Side-chain requirements for a nanobody against a four-helix bundle protein

The surface that this nanobody covers lies mainly along the C-terminal helix of a four-helix bundle protein from Oceanospirillales, and extends to nearby residues from the N-terminal end. All structures and outcomes described here come from computational prediction, with no laboratory measurement behind them.

Target sequence: MRHEQMEVWQRGKRLSVDVYRELHSLRDFGFKDQITRSALSIPSNIAEGFERYTEREKFRFVSIAKGSCGEFATQALIGMEIGYIAEQKGTQWRNEAIQLSRMLGALLNALASGQVKHKS

Starting nanobody: DVQLQESGGGSVQAGGSLTLSCTASGLDVYLYLMGWYRQAPGKERELIATIFLTFLTKYKDSVQGRFIITRDNTGDNTKSTVTLQMNRLKPEDTAVYYCNTKNGETKEETWGQGTRVTVSS

Predicted structure:
């Protein structure tokens, strides 16, 4: 599929897999469910956006993916502070989510300016 | 810090083909949109095609199907080469063509010096 060639999707997928593996043994199912859902939402919404036909729908789903980066980064910080996530791992996850958010922001700008017309 | 090197261009008869190339260095390839603009004498500069990453392409309607933009991100992700294959050229395509990069976060742009394309009847 076309989105599987996108670096932002590949990195979002790898992040999600790492989160699931790292938290496999965590017994606070409420926290585990929320943070794994946020992580999974990143690559999932990228994929869904690029199955849509219109630029507007692509933009909408990529915006949701970007929002999920912020949500996940917040949950990674909280997870570190309450001892659920090792500090080195949580710092790596948060840094990756920030970079994904930057890449998704650039992608949103590209989608918004992707109409081929005269712009001064 | 983005540096652009353009090549290609020249004169061709209507119906012919030309290839333009632009290499950008000193950029983060994941954050930069690249594209081609053109400016005919007495007219405003107009966007012809853009590419984000290696696949998200957009074209001006009048060149759709005739022009193909491609992008190759090489090395350590700090260099990108964009190619514009121009087929079935018409006299109306005569212009100076400019390579452009745009930072997807800051929207700061860098422009090439321009490459002349002349299409004769």
């Amino acid at each position: 599929m076309r989105h599987e060639q996108m670096e932002v999707w590949q990195r979002g997928k790898r992040l999600s897999v790492d989160v699931y593996r790292e938290l496999h043994s965590l017994r606070d199912f409420g926290f585990k469910d929320q943070i794994t859902r946020s992580a999974l939402s990143i690559p999932s919404n990228i994929a869904e956006g690029f199955e849509r036909y219109t630029e507007r729908e692509k933009f909408r789903f990529v915006s949701i993916a970007k929002g999920s980066c912020g949500e996940f980064a917040t949950q990674a910080l909280i997870g570190m502070e309450i001892g659920y996530i090792a500090e080195q791992k949580g710092t790596q996850w948060r840094n990756e989510a920030i970079q994904l958010s930057r890449m998704l922001g650039a992608l949103l700008n590209a989608l918004a300016s992707g109409q081929v017309k005269h712009k001064s | 810090d983005v540096q652009l090197q353009e090549s290609g261009g020249g004169s061709v008869q209507a119906g012919g083909s030309l290839t333009l190339s632009c290499t950008a260095s000193g950029l983060d390839v994941y954050l930069y949109l690249m594209g081609w603009y053109r400016q005919a004498p007495g007219k405003e500069r107009e966007l012809i095609a853009t590419i984000f990453l290696t696949f998200l392409t957009k074209y001006k309607d009048s060149v759709q199907g005739r022009f193909i933009i491609t992008r190759d991100n090489t090395g350590d992700n700090t260099k990108s080469t964009v190619t514009l294959q121009m087929n079935r050229l018409k006299p109306e395509d005569t212009a100076v063509y400019y390579c452009n990069t745009k930072n997807g976060e800051t929207k700061e742009e860098t422009w090439g010096q321009g490459t002349r394309v002349t299409v004769s009847s």

Residues are numbered sequentially along each chain, without an antibody numbering scheme, and mutations always refer to the binder. At the start, CDR1 places Tyr30 against the target's Glu7 and Met103, and Leu31 against its Arg102 and Met103. In CDR2, Phe52 covers target Ala106, Leu107 and Ala110, while Phe55, Leu56 and Lys58 meet target Met6, Leu111 and Gly114, respectively. In CDR3, the Gly104 backbone hydrogen-bonds to the target's Asn109, and Glu105 forms a salt bridge with its Arg102. Each variant is built on the best design so far, initially this one, and compared with it.

Y30W+F52R is predicted to bind far worse than the starting design. The model cannot place the variant reliably, so the new contacts are unknown. Tryptophan adds bulk beside the target's Glu7 and Met103, and arginine brings a charge to the nonpolar patch that Phe52 covered. Burying that charge is a plausible cost, but either mutation could be responsible.

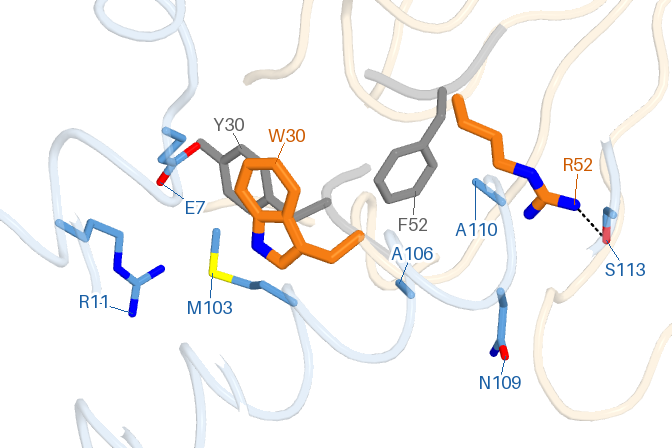
Y30W+F52R near target Glu7, Met103, Ala106 and Ala110, with old side chains gray, new ones orange and target residues blue. Throughout, dashed lines are the polar contacts of just the one model drawn; the text follows the consensus of the predictions, so the two can differ.

When introduced into the starting binder, F52L+L56I impairs predicted binding. Again no dependable binding mode emerges. Both positions stay hydrophobic, which suggests that shape also matters: leucine lacks the broad ring that spanned target Ala106, Leu107 and Ala110, and isoleucine branches closer to the backbone than the leucine that met target Leu111.

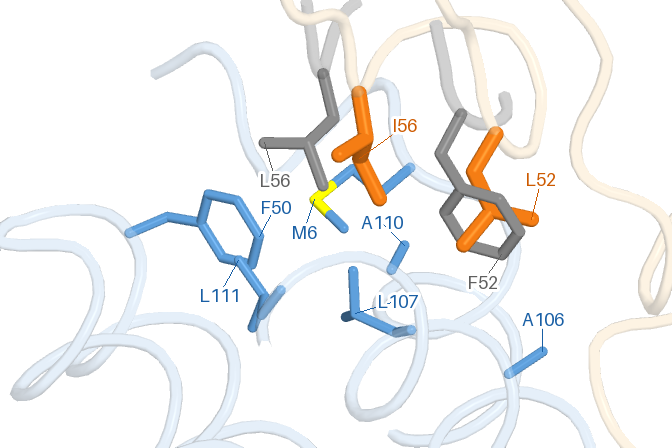
F52L+L56I with target Ala106, Leu107, Ala110 and Leu111.

For G104L, the prediction is better binding. Glycine offered only its backbone hydrogen bond to the target's Asn109. Leucine keeps that bond and also rests against target Ala106, Asn109 and Ala110. Small alanines leave room on a helix face, and filling it with a nonpolar side chain probably outweighs the accompanying loss of contact between binder Leu31 and target Met103. G104L is carried forward.

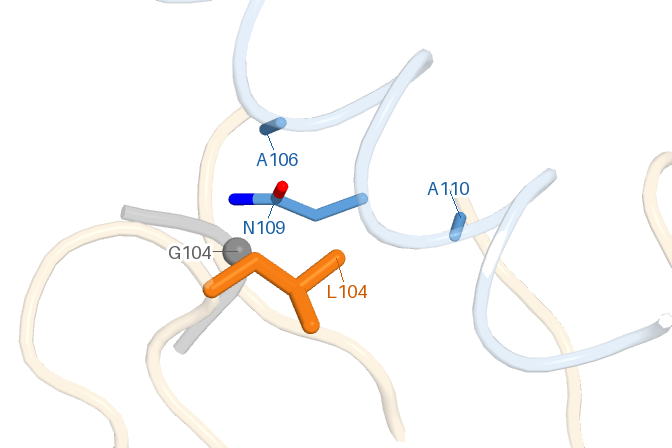
G104L with target Ala106, Asn109 and Ala110.

Setting L31I+K107P against the best design so far gives the predicted advantage to the existing design. Ile31 meets target Arg102 just as leucine did, while Pro107 gives up the lysine's faint contact with target Asn109. The binder shifts, and its Asp28 gains a salt bridge to Arg102. Proline may constrain CDR3 unfavorably, although the contacts alone do not explain the decline.

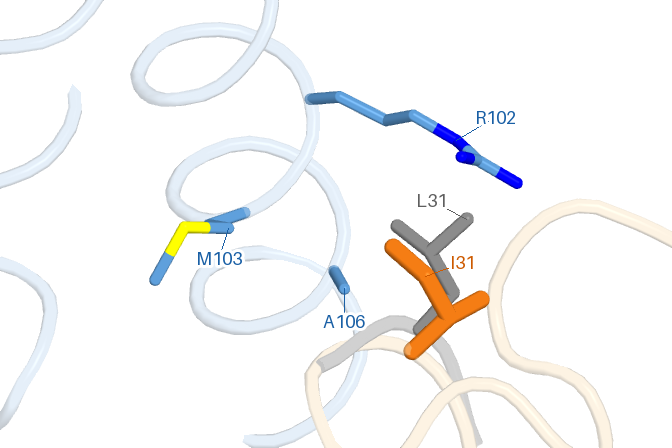
L31I with target Arg102, Met103 and Ala106.

Y30L+L56F is expected to be roughly neutral for affinity. Leu30 retains the target's Met103 but loses its Glu7. Phe56 trades target Ala110 and Leu111 for Met6, Phe50, Leu107 and Val116. Elsewhere, binder Asp28 pairs with target Arg102 and binder Phe55 reaches target Gln5, while binder Phe52 loses target Ala110. Gains and losses may cancel, and neither mutation is kept.

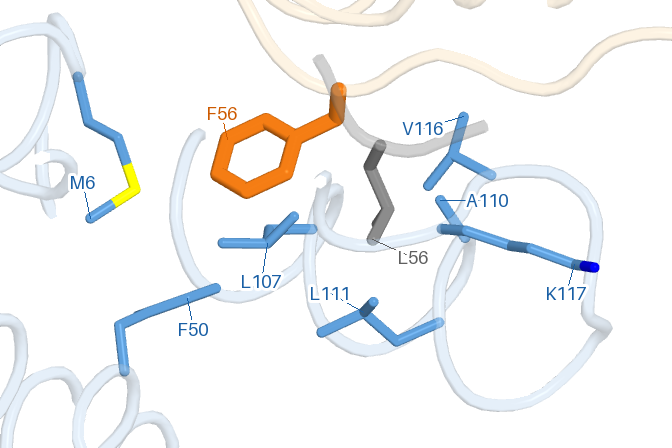
L56F with target Met6, Phe50, Leu107, Ala110, Leu111 and Val116.

Y30I+L104V is computed to bind much more weakly than the best design so far. No reliable complex is obtained. Valine is shorter than leucine and branches at its beta carbon, so it may fit poorly over target Ala106, Asn109 and Ala110. Replacing the tyrosine beside target Glu7 and Met103 could also contribute.

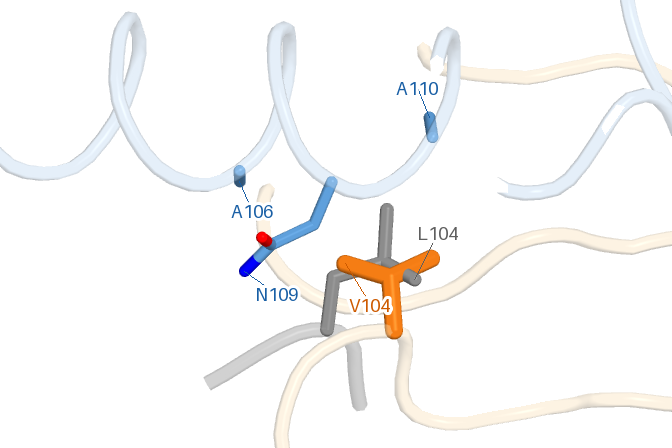
L104V with target Ala106, Asn109 and Ala110.

Introducing F52Y+L104W severely weakens modelled binding. Both new rings touch the same target residues as their predecessors, but position 104 loses its backbone hydrogen bond to the target's Asn109. Tryptophan may be too bulky to let the backbone approach, and the tyrosine hydroxyl may be poorly accommodated near target Ala106, Leu107 and Ala110.

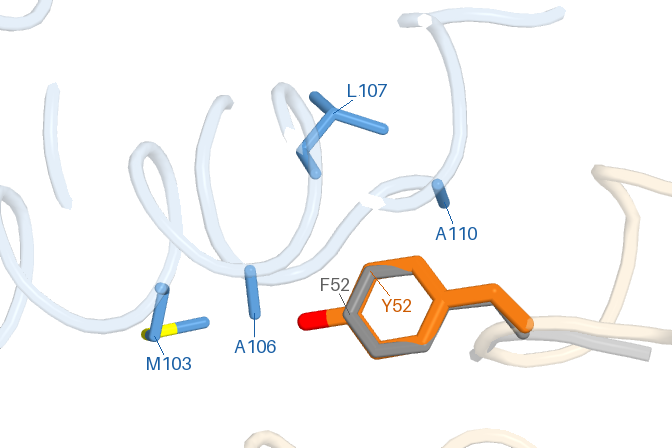
F52Y with target Met103, Ala106, Leu107 and Ala110.

With E105Q+K107L, much poorer binding is predicted. The variant's position on the target is uncertain. Glutamine resembles glutamate in size but lacks the charge for a salt bridge with target Arg102. Since Lys107 only grazed target Asn109, the missing charge at position 105 is the likelier cause.

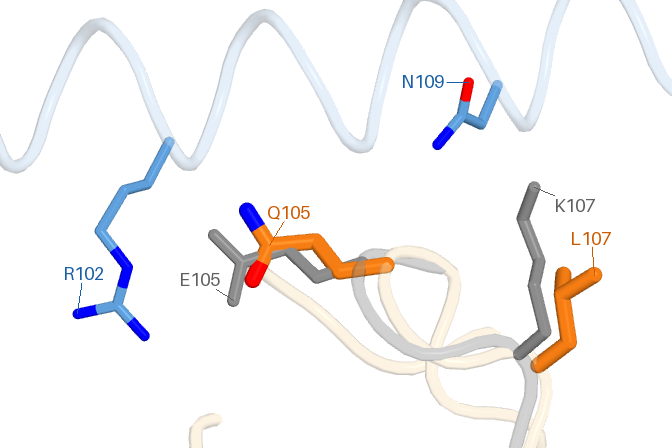
E105Q+K107L with target Arg102 and Asn109.

Between L56Q+E105Q and the best design so far, the computed advantage lies heavily with the existing design. Here too the model settles on no trustworthy arrangement. The repeated loss with Gln105 supports a role for the salt bridge to target Arg102, though this variant also puts a polar amide where Leu56 met the target's nonpolar Ala110 and Leu111.

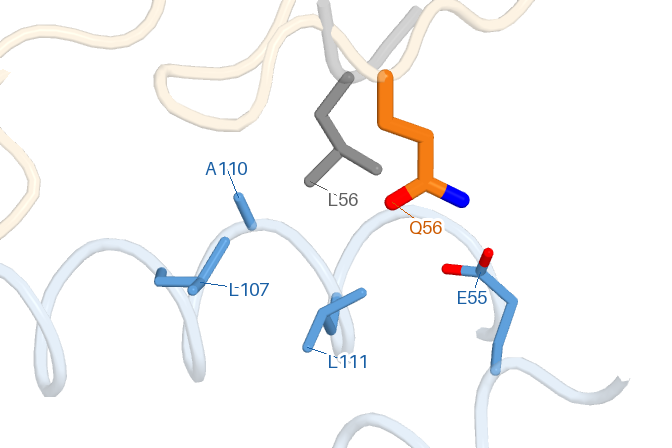
L56Q, with the variant laid onto the earlier design's pose, near target Glu55, Leu107, Ala110 and Leu111.

D28N+L33P is predicted to reduce affinity sharply. Neither original residue touches the target consistently, yet the variant cannot be positioned with confidence. An indirect effect is plausible: proline removes a backbone hydrogen-bond donor and restricts the chain, which could distort the base of CDR1.

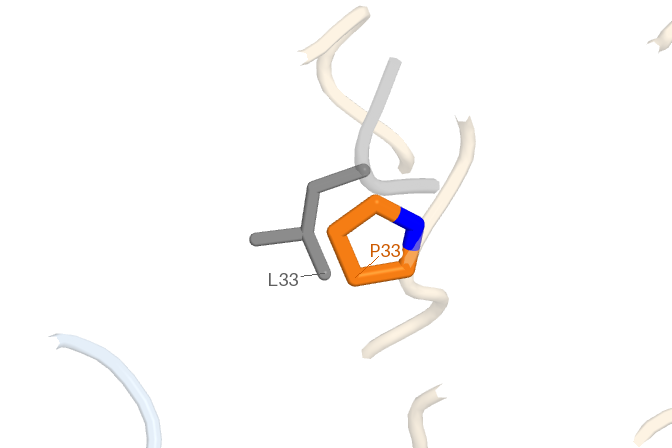
L33P, with no target residue close enough to be drawn.

D28N+L104M is predicted to bind better than the best design so far. Asn28, like the aspartate, has no stable partner on the target. Met104 preserves leucine's contacts with target Ala106, Asn109 and Ala110, including the backbone hydrogen bond. Its flexible, unbranched chain may settle more comfortably on the helix, but the contacts do not show which mutation helps. Both are carried forward, and the tolerance of Asn28 here points to proline as the problem in the preceding variant.

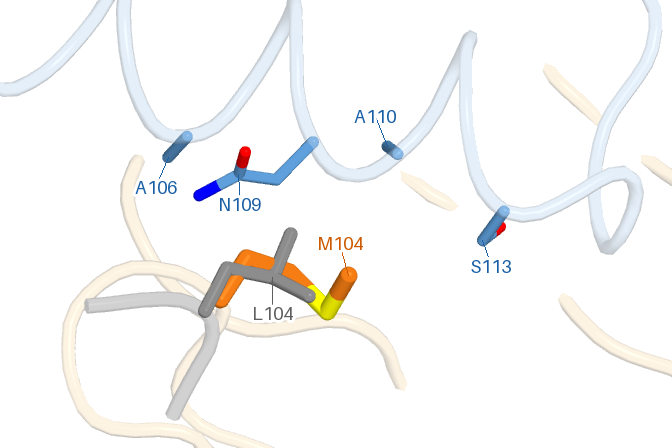
L104M with target Ala106, Asn109, Ala110 and Ser113.

M104L+E105D impairs modelled binding. Leu104 keeps the methionine's contacts and Asp105 still pairs with target Arg102, but the binder shifts. The shorter aspartate may force an adjustment to maintain the salt bridge, or the return to leucine may simply undo part of the previous gain.

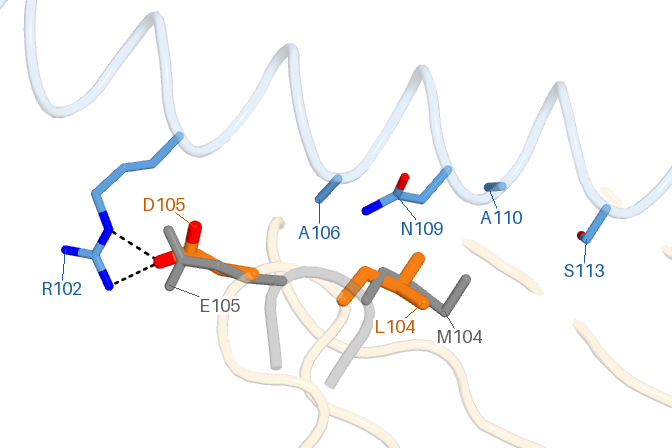
M104L+E105D with target Arg102, Ala106, Asn109, Ala110 and Ser113.

The prediction for L31M+L33W is far weaker binding. Met31 adds target Met103 to the leucine's contacts with Arg102 and Ala106. Leu33, which in the best design so far touches target Gln115, gives way to a tryptophan against target Ser113. The binder moves, perhaps to accommodate the large ring, and the added contact does not appear to compensate.

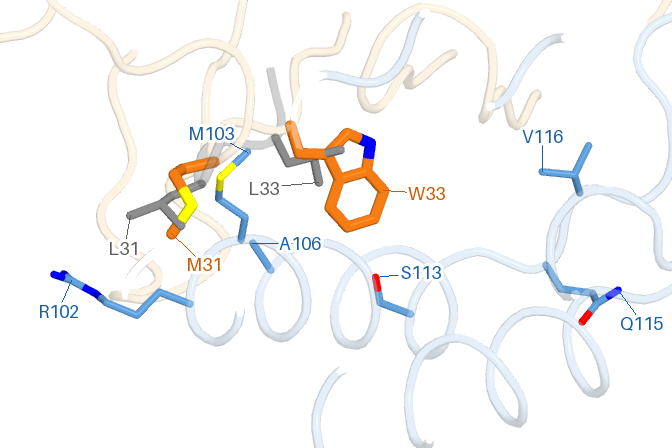
L31M+L33W with target Arg102, Met103, Ala106, Ser113 and Gln115.

Comparing Y30H+Y59E with the best design so far gives the predicted advantage to the variant. His30 retains the tyrosine's packing against target Glu7 and Met103 and adds a hydrogen bond to Glu7. Glu59 forms a salt bridge with target Lys119, where tyrosine had no lasting contact. Binder Leu56 also reaches target Lys117, and framework Asn77 hydrogen-bonds to target Glu7. Both mutations supply polar partners for charged target residues, so either could explain the gain, and both are kept.

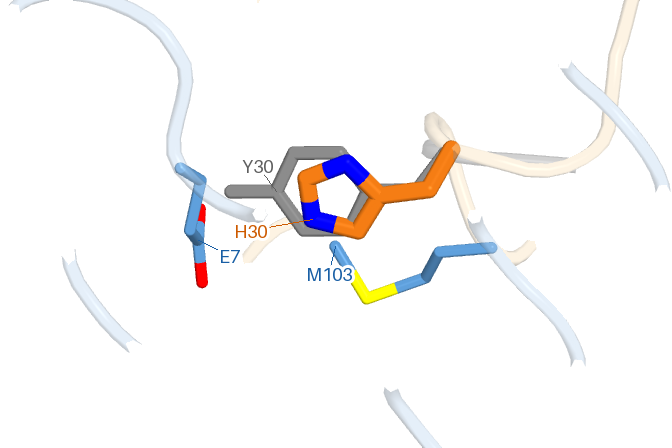
Y30H with target Glu7 and Met103.

H30L+M104V is expected to lower affinity substantially. Leu30 still lies against target Glu7 and Met103 but cannot form the histidine's hydrogen bond. Val104 keeps the methionine's contacts with target Ala106 and Asn109, including the backbone bond. Binder Leu31 loses target Ala106, while binder Leu33 and Phe52 gain target Gln115 and Val116, respectively. The missing hydrogen bond may matter, and valine at position 104 has now accompanied a large decline twice, although never as the only mutation.

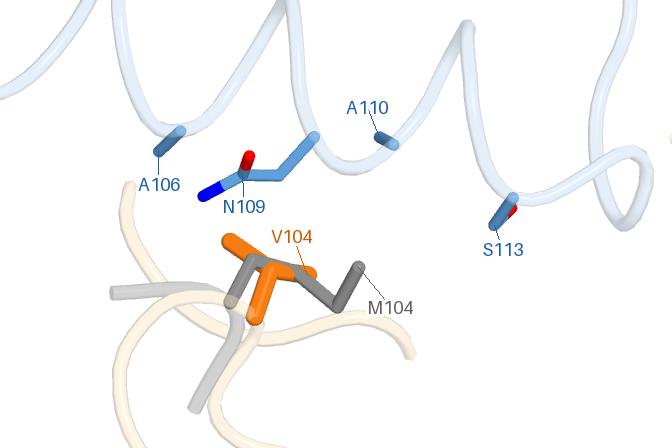
M104V with target Ala106, Asn109, Ala110 and Ser113.

The best design overall is therefore D28N+Y30H+Y59E+G104M relative to the start. It is predicted to bind far better than the starting nanobody, and its interface is modelled with confidence.

Final nanobody: DVQLQESGGGSVQAGGSLTLSCTASGLNVHLYLMGWYRQAPGKERELIATIFLTFLTKEKDSVQGRFIITRDNTGDNTKSTVTLQMNRLKPEDTAVYYCNTKNMETKEETWGQGTRVTVSS

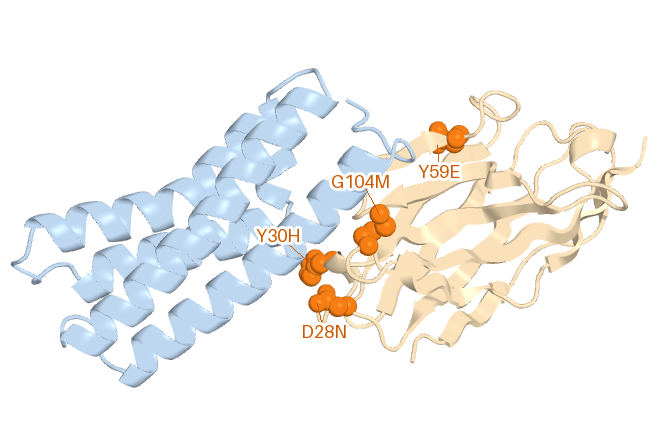
The whole final complex, with the target pale blue, the binder pale orange and side chains that differ from the start as orange spheres.

The predictions favor a nonpolar center bordered by matched polar groups. On the target's C-terminal helix, they favor binder Phe52 over Ala106, Leu107 and Ala110, and methionine or leucine at binder position 104 with its backbone bonded to Asn109. Only the gain from leucine over glycine at that position is isolated by a single mutation. Binder Leu31, Phe55 and Leu56 extend the hydrophobic packing. Around this center, the preferred partners are binder Glu105 for target Arg102, a hydrogen-bonding His30 for target Glu7, and Glu59 for target Lys119. Binder Thr50, Thr57 and Lys58 add hydrogen bonds to the target's tail between Gly114 and Lys119.

Judging from paired mutations, the predictions argue against replacing the binder's Phe52, making position 56 polar, and neutralizing or shortening Glu105. They also disfavor valine or tryptophan at binder position 104, proline or tryptophan at 33, and possibly proline at 107.